# Mutating an antibody Fv against a HicB family antitoxin

The starting design was an antibody Fv modelled against a helical face and neighboring strand and loop residues of a type II toxin-antitoxin system HicB family antitoxin from Chloroflexota. All structures and effects on binding described here were computed rather than measured.

Target sequence, possibly a single domain: MNVDDYLQRPYTRILESDETGGWSARVLELEGCFSGGDTPDEANRNLSEAMSLWIEFQLEHGYEIPEPIDPATRWDEEDAPAARREAAPAA

Starting design: VH: QVQLKESGPGLVAPSQSLSITCTVSGFKLNEFFFSWIRQPPGKGLEWLGVIVTAPNSVYNSAFLSRLSISKDNSKSQVFLKMNSLQTDDTAIYYCVRQNLLALDVWGAGTTVTVSS VL: DVLMTQTPLSLPVSLGDQASISCRSSQSLVSKSGILMLEWYLQKPGQSPQLLIYKASERASGVPDRFSGSGSGTDFTLKINRVEAEDLGLYYCFQSVKSPWTFGGGTKLEIK

A model of the two together, with the target as the first chain:
Amino acid sequence: MNVDDYLQRPYTRILESDETGGWSARVLELEGCFSGGDTPDEANRNLSEAMSLWIEFQLEHGYEIPEPIDPATRWDEEDAPAARREAAPAA
Amino acid sequence: QVQLKESGPGLVAPSQSLSITCTVSGFKLNEFFFSWIRQPPGKGLEWLGVIVTAPNSVYNSAFLSRLSISKDNSKSQVFLKMNSLQTDDTAIYYCVRQNLLALDVWGAGTTVTVSS
Amino acid sequence: DVLMTQTPLSLPVSLGDQASISCRSSQSLVSKSGILMLEWYLQKPGQSPQLLIYKASERASGVPDRFSGSGSGTDFTLKINRVEAEDLGLYYCFQSVKSPWTFGGGTKLEIK
């Protein structure tokens, strides 16, 4: 598989605003794959570039590239991300 | 607030080993890569290596035989170990958070002096 | 190794001046994905370096628009449109296209 093949796979993107109105974006399954922008769209476009470099780097060094977590089962996996953790206590 | 804080021995005798711990706060360690970068007194910056995922690290070839970078996600810590120190290893050592596009957050650095 | 040559080594200015710092690499900084892997960092006196520019021309969050980066391939420039006192310090270019990743030798921006 090449970089473009990996980019087509169903990896999970997480976008979060910050208090200053900027945006961060990261790929859930790909440790260290993140970007930012002034808008969600900008952060997401920048994330695609960060993913390309991330995948290129791993392929170049022969490192394992994690599989996408199946969206249908992602909340049930042992290694589920922090976003799967307990919701804030109800009132 | 996002912080990286290096803690090292200060003074090391020649031929001994250096261990530095970088403790991070305000973010999750597993969302980022980390480089170690050093700055000898009055000189420029030198990249030592990056940890991308444990145990996967890429090292500057000049240090490959004596440098180890590791991390412990549960402790929010990144580690540098360097063997066989000499006086020209005297420097400020920085822990640096990154992706592959930018070194976006730097620690304050810890000074290591190699002297008899 | 990719050599990163910065000029000038020292750049004396008056506040309000325009400043221009050059970084030249011994080989292309374009990645296989077509991305310019050139960054600029500022180290203010007594401080750690901080990111100014990445991808040769993109300002990092919070960096004033008086900073601009340009260049292609092997020849890159950082410009400061109107120098302020907070801009004084050491400027470094950095490449991450080929290991070992390398910094330029630095340019000291200082008061005339």

Numbering runs sequentially along each chain, not by an antibody scheme.

Heavy Leu100 and Leu101 in CDR-H3 lay against a hydrophobic helical patch formed by target Ala50, Leu53, Trp54 and Phe57. CDR-H1 reached target Glu31, Gly32 and Phe34, while CDR-H2 covered target Phe57, His61 and Tyr63. CDR-L1 hydrogen-bonded to target Glu56, and salt bridges joined heavy Lys71 to target Glu31 and light Lys55 to target Glu49. Each round mutated the incumbent, the best design up to that point.

## Round 1: light K32I

Light Lys32 in CDR-L1 rested against target Glu56 and hydrogen-bonded to it through the backbone. With isoleucine there, predicted affinity was about the same, and the starting design remained the incumbent. Both contacts survived, suggesting that neither needed the lysine's charge.

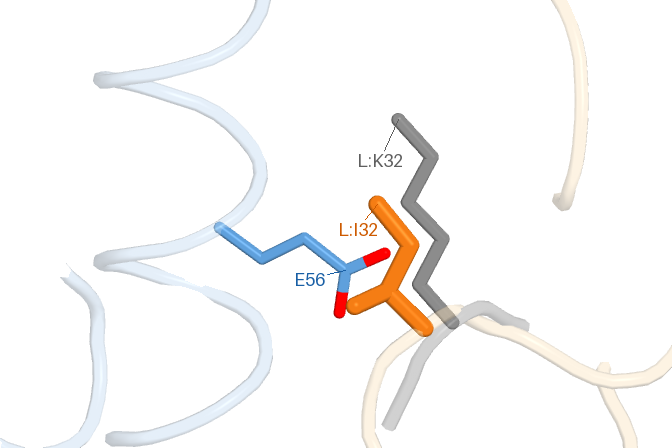
Light K32I beside target Glu56, with the old side chain in gray, the new one in orange and the target in blue. The close-ups each come from a single predicted structure, whose polar contacts are dashed; some don't hold up in repeat predictions, and the text doesn't count them.

## Round 2: heavy L101F

Heavy Leu101 in CDR-H3 touched target Ala50 and Leu53. The phenylalanine variant ranked better and became the incumbent. Its ring kept both contacts and reached target Glu49, so broader coverage of the helix probably outweighed two losses: the salt bridge from heavy Glu31 to target Arg26, and the contact of heavy Val52 with target Tyr63.

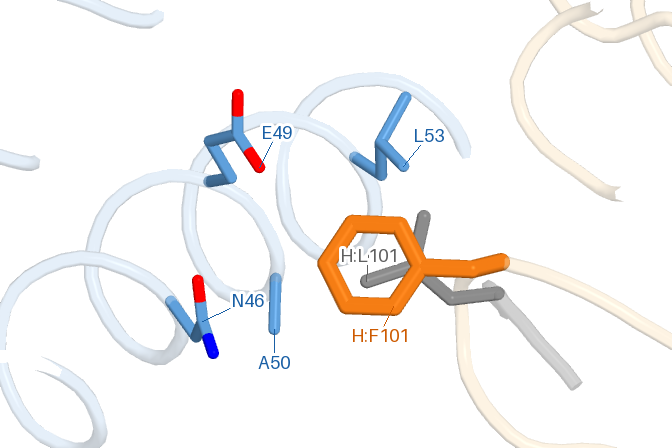
Heavy L101F with target Asn46, Glu49, Ala50 and Leu53.

## Round 3: heavy V52L

Heavy Val52 in CDR-H2, which leaned on target Phe57, was lengthened to leucine. Predicted affinity decreased. Leucine found no additional partner, although light Lys55 settled against target Glu49. The compact, branched valine may simply have fitted the space better.

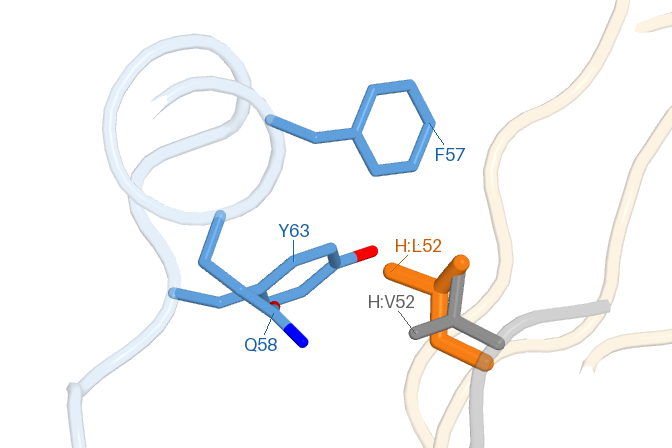
Heavy V52L with target Phe57, Gln58 and Tyr63.

## Round 4: heavy F32V

Valine replaced heavy Phe32, a CDR-H1 residue lying against target Phe34. The modelled interface deteriorated. Valine still touched the target ring, but presumably offered it less surface than an aromatic partner had.

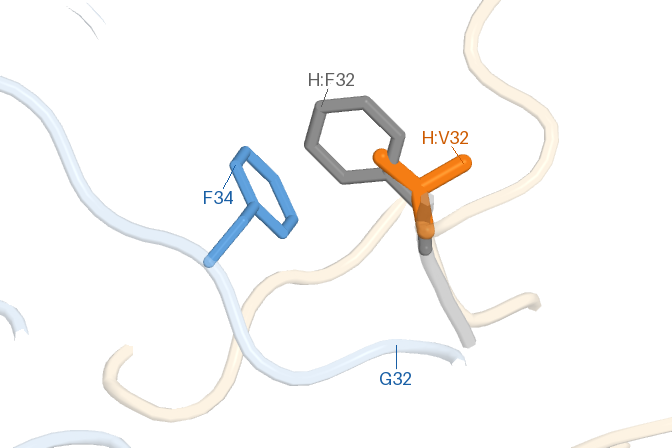
Heavy F32V near target Gly32 and Phe34.

## Round 5: light S31N

In the incumbent, light Ser31 in CDR-L1 hydrogen-bonded to target Glu56. Changed to asparagine, it gave a design that ranked far worse. The complex could not be placed reliably, so no contacts explained the result; a disturbed loop shape was one possibility.

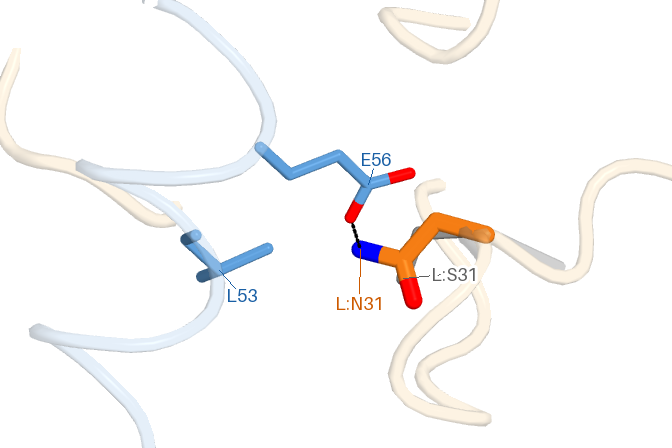
Light S31N with target Leu53 and Glu56.

## Round 6: heavy L100F

Heavy Leu100 in CDR-H3, by now nestled among target Ala50, Leu53 and Trp54, became phenylalanine. By the model, this variant was less likely to bind. The ring kept target Leu53 and Trp54 but traded Ala50 for Phe57, perhaps because it was too bulky to sit where leucine had.

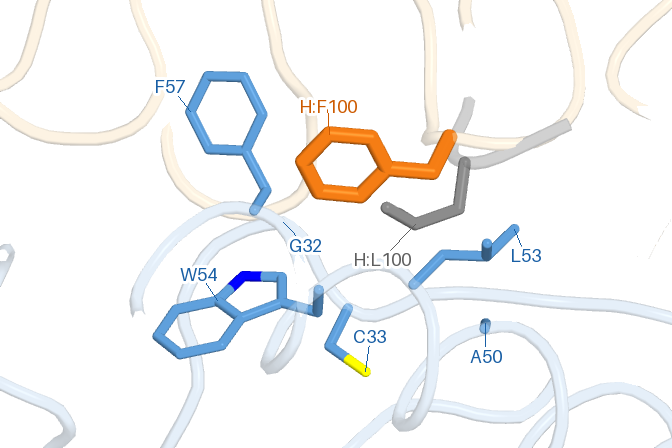
Heavy L100F among target Ala50, Leu53, Trp54 and Phe57.

## Round 7: light S31P

Proline took the place of light Ser31, removing the hydroxyl from a residue that hydrogen-bonded to target Glu56. Predicted affinity increased, and the mutation was carried forward.

Proline itself made no lasting target contact. Next door, light Lys32 lost its backbone hydrogen bond to target Glu56 and gained a salt bridge with target Glu60, while heavy Asn73 gained a hydrogen bond to target Glu31. Proline restricts the backbone, and may have favored a loop shape that positioned the lysine well.

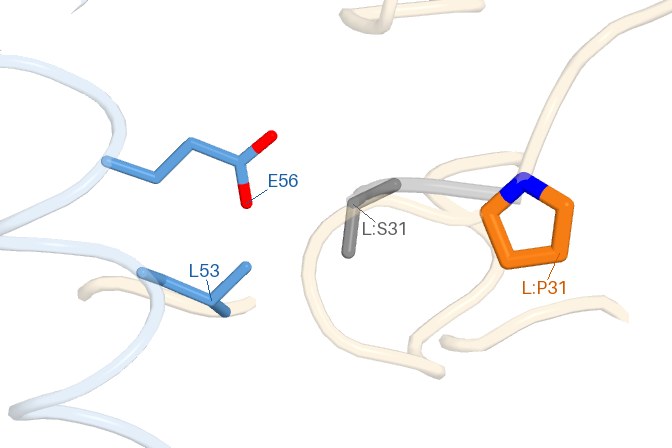
Light S31P with target Leu53 and Glu56.

## Round 8: heavy V58W

Heavy Val58 in CDR-H2 touched target Phe57, His61 and Tyr63. With tryptophan in its place, predicted affinity was far lower. No dependable binding arrangement emerged, so crowding by the large indole was only a plausible guess.

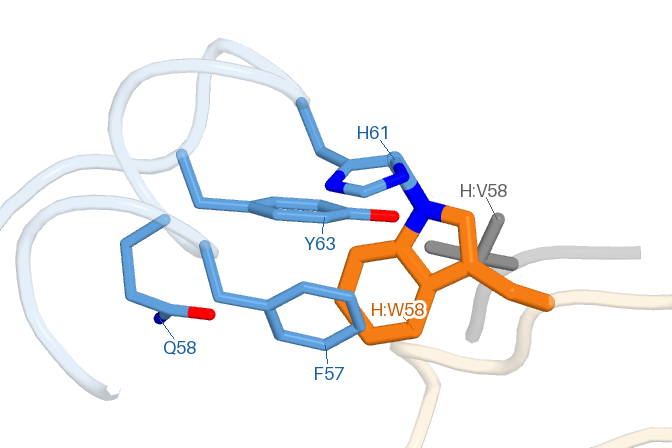
Heavy V58W with target Phe57, Gln58, His61 and Tyr63.

## Round 9: heavy N56R

Heavy Asn56 in CDR-H2, lying against target Tyr63, became arginine. The design ranked far worse. Arginine kept that contact, and heavy Thr53 gained a hydrogen bond to the backbone of target Glu31. However, heavy Asn30 lost its backbone hydrogen bond with target Gly32, and heavy Glu31 and Phe33 lost touch with target Phe34 and Gly32, respectively. Accommodating the long side chain may have unsettled CDR-H1.

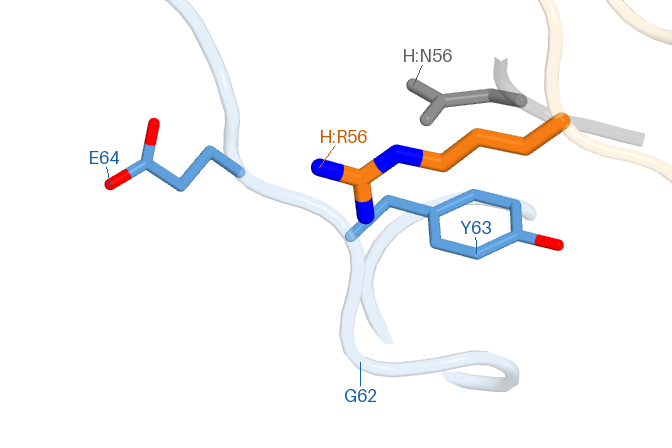
Heavy N56R near target Gly62, Tyr63 and Glu64.

## Round 10: heavy F33Y

Heavy Phe33 in CDR-H1 contacted target Gly32 and Trp54. Adding a hydroxyl to make tyrosine lowered predicted affinity. Tyrosine touched and hydrogen-bonded to target Trp54 but left Gly32, and heavy Asn73 lost its bond to target Glu31. Satisfying the hydroxyl may have drawn the ring out of position.

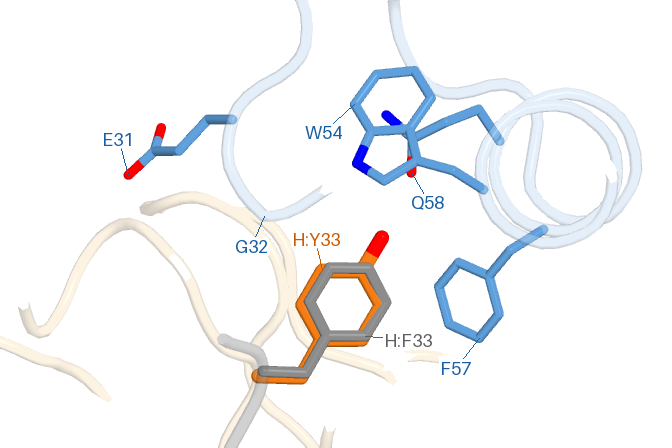
Heavy F33Y with target Glu31, Gly32, Trp54 and Phe57.

## Round 11: heavy F33W

The same heavy Phe33, against target Gly32 and Trp54, was changed to tryptophan. The modelled interface improved, giving a new incumbent. The indole kept both partners and added target Phe57, although heavy Val58 lost contact with target Tyr63. A broader, mostly nonpolar ring probably suited this aromatic patch.

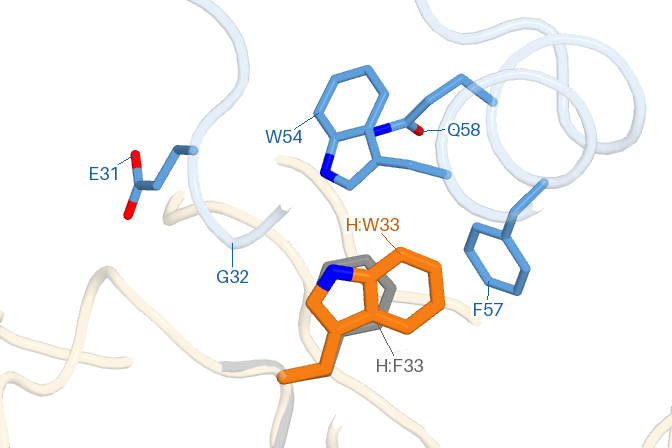
Heavy F33W with target Glu31, Gly32, Trp54 and Phe57.

## Round 12: light K32L

Light Lys32 now touched target Glu56 and formed a salt bridge with Glu60. When it became leucine, predicted affinity decreased sharply.

Leucine contacted target Glu56 and made a backbone hydrogen bond to it, but the salt bridge vanished, as did the bond from heavy Asn73 to target Glu31. Contacts gained elsewhere with target Ser52, Glu60 and Tyr63 did not compensate. Isoleucine had been tolerated before the bridge existed, suggesting that the charge became valuable only after light S31P.

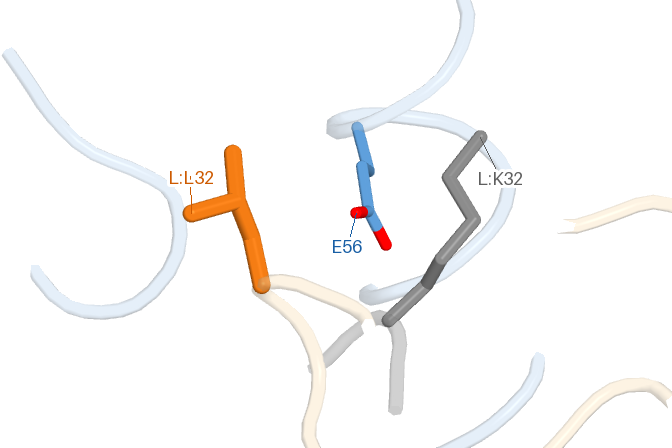
Light K32L beside target Glu56, with the old binder overlaid on the new pose.

## Round 13: heavy L100Q

Glutamine replaced heavy Leu100 amid target Ala50, Leu53 and Trp54. The variant ranked worse. It retained those contacts and added a hydrogen bond to the backbone of target Gly32, which probably failed to repay the cost of burying an amide among hydrophobic residues.

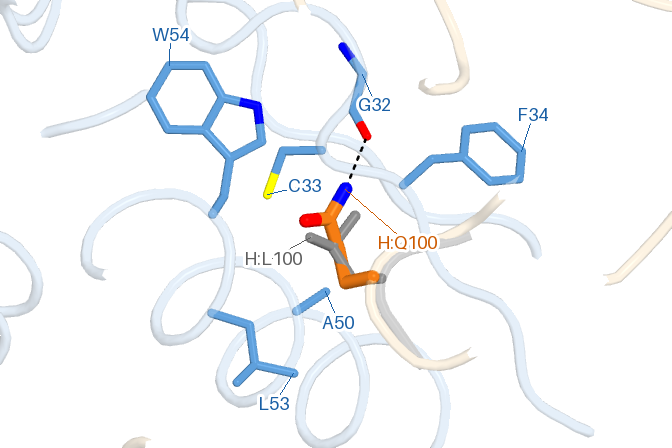
Heavy L100Q with target Gly32, Ala50, Leu53 and Trp54.

## Round 14: heavy A102S

Heavy Ala102 in CDR-H3, which had no persistent target contact, became serine. Predicted affinity was essentially unchanged, and the incumbent stayed. Serine did not engage the target either, which likely explained the indifference.

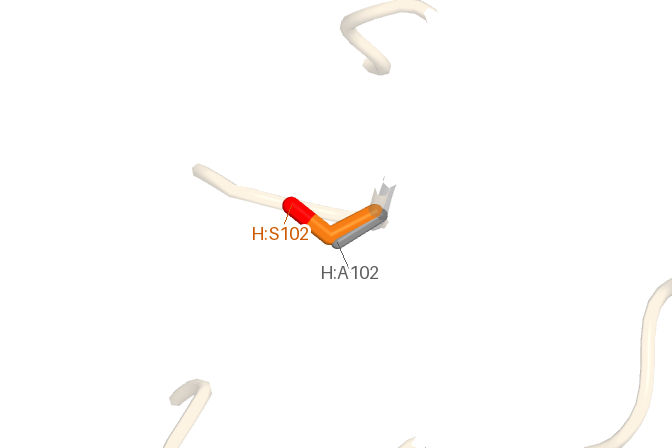
Heavy A102S, with no target residue near enough to draw.

## Round 15: heavy N56Y

Heavy Asn56, still against target Tyr63, was exchanged for tyrosine. The model judged this design less likely to bind. Tyrosine kept the contact and hydrogen-bonded to the backbone of target Glu64, and heavy Val58 regained target Tyr63. Yet heavy Trp33 parted from target Gly32, and heavy Val50 from target Phe57. As with arginine, extra bulk seemed to cost contacts elsewhere.

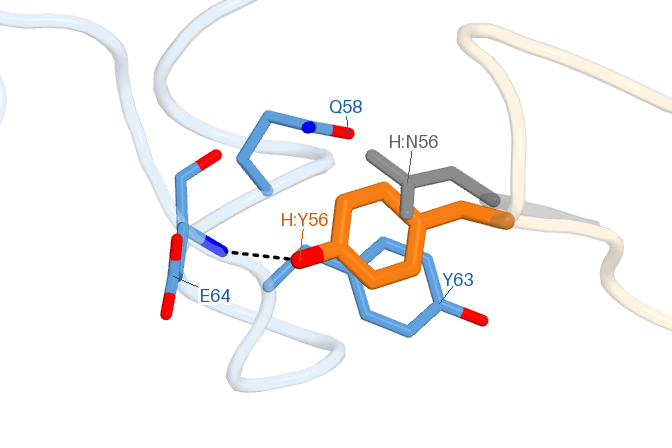
Heavy N56Y near target Gln58, Tyr63 and Glu64.

## Round 16: heavy N56L

Leucine, similar in size but nonpolar, replaced heavy Asn56 beside target Tyr63. Predicted affinity was lower. Leucine touched target Phe57 as well as Tyr63, so the contacts did not explain the decline. Asparagine's polarity or backbone preferences may have mattered to the loop.

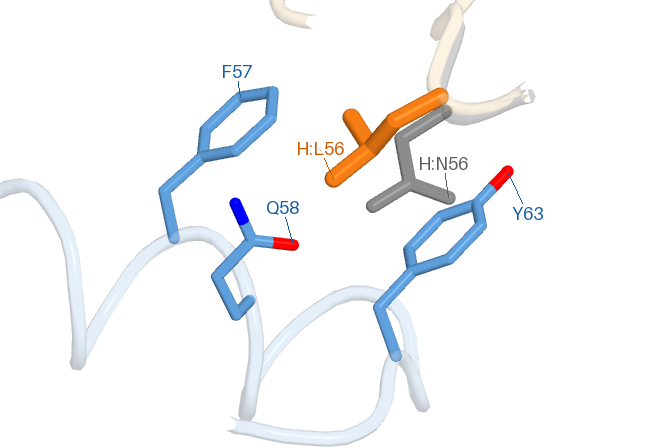
Heavy N56L with target Phe57, Gln58 and Tyr63.

## Round 17: heavy L100S

Heavy Leu100, in contact with target Ala50, Leu53 and Trp54, was shortened to serine. The design ranked about level with the incumbent and was not adopted. Of those partners serine kept only Ala50, but it hydrogen-bonded to the backbone of target Phe34. That bond may have offset the lost surface without phenylalanine's bulk or glutamine's burial cost.

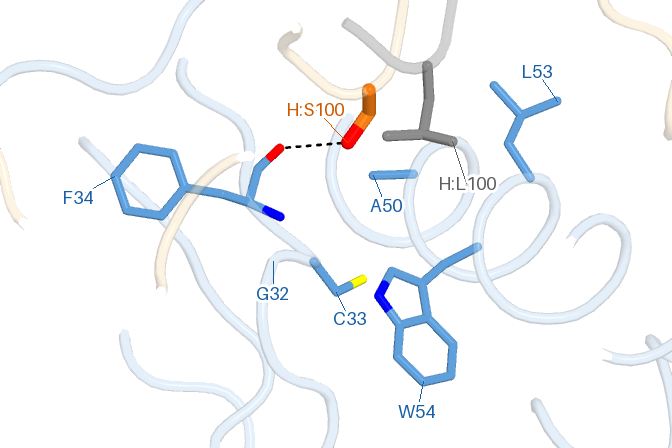
Heavy L100S with target Phe34, Ala50, Leu53 and Trp54.

## Round 18: heavy P55I

Heavy Pro55 in CDR-H2 only grazed target Tyr63. Substituting isoleucine left predicted affinity about where it was, and the incumbent stood. The new side chain made equally marginal contact, consistent with a peripheral position.

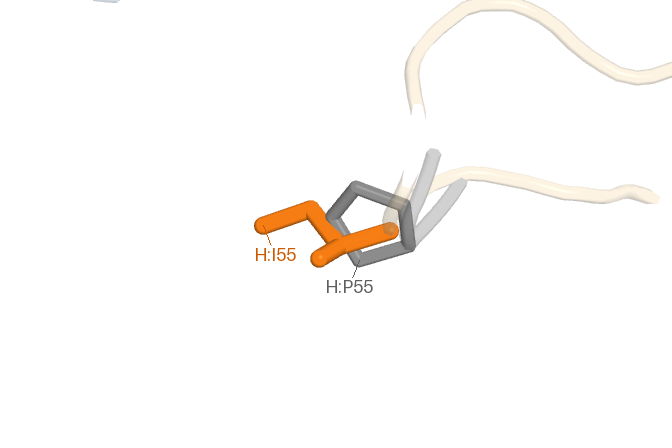
Heavy P55I, with no target residue close enough to show.

## The final design

The best design was the incumbent from round 11, combining heavy F33W+L101F with light S31P. It ranked far better than the start, and its interface was predicted with confidence.

Final sequence: VH: QVQLKESGPGLVAPSQSLSITCTVSGFKLNEFWFSWIRQPPGKGLEWLGVIVTAPNSVYNSAFLSRLSISKDNSKSQVFLKMNSLQTDDTAIYYCVRQNLFALDVWGAGTTVTVSS VL: DVLMTQTPLSLPVSLGDQASISCRSSQSLVPKSGILMLEWYLQKPGQSPQLLIYKASERASGVPDRFSGSGSGTDFTLKINRVEAEDLGLYYCFQSVKSPWTFGGGTKLEIK

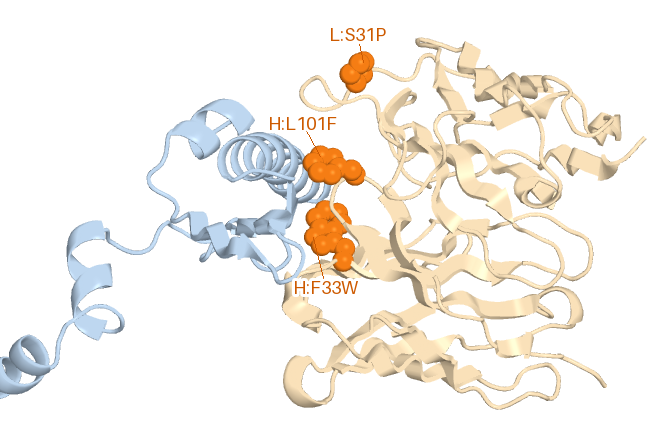
The whole final complex, with the target in pale blue, the binder in pale orange and the side chains that differ from the start as orange spheres.

## What the predictions favored

The predictions favored broad hydrophobic coverage of the target helix: tryptophan at heavy 33 against target Trp54 and Phe57, and phenylalanine at heavy 101 across target Glu49, Ala50 and Leu53. An aromatic ring at heavy 32 was preferred opposite target Phe34. Other positions favored modest side chains, namely valine at heavy 52 and 58, asparagine at heavy 56, and leucine or serine at heavy 100.

Around this core, the best model paired target Glu31, Glu49 and Glu60 with heavy Lys71, light Lys55 and light Lys32, respectively. Only the last pairing was probed by mutation, and it appeared with proline at light 31.

The predictions argued against extra bulk at heavy 52, 56, 58 and 100, leucine at heavy 56, tyrosine at heavy 33, glutamine at heavy 100 and asparagine at light 31. They also disfavored removing the charge at light 32 once its salt bridge had formed. An added hydrogen bond was not enough by itself: the modelled target rewarded well-fitted nonpolar surface at the center and complementary charge at the rim.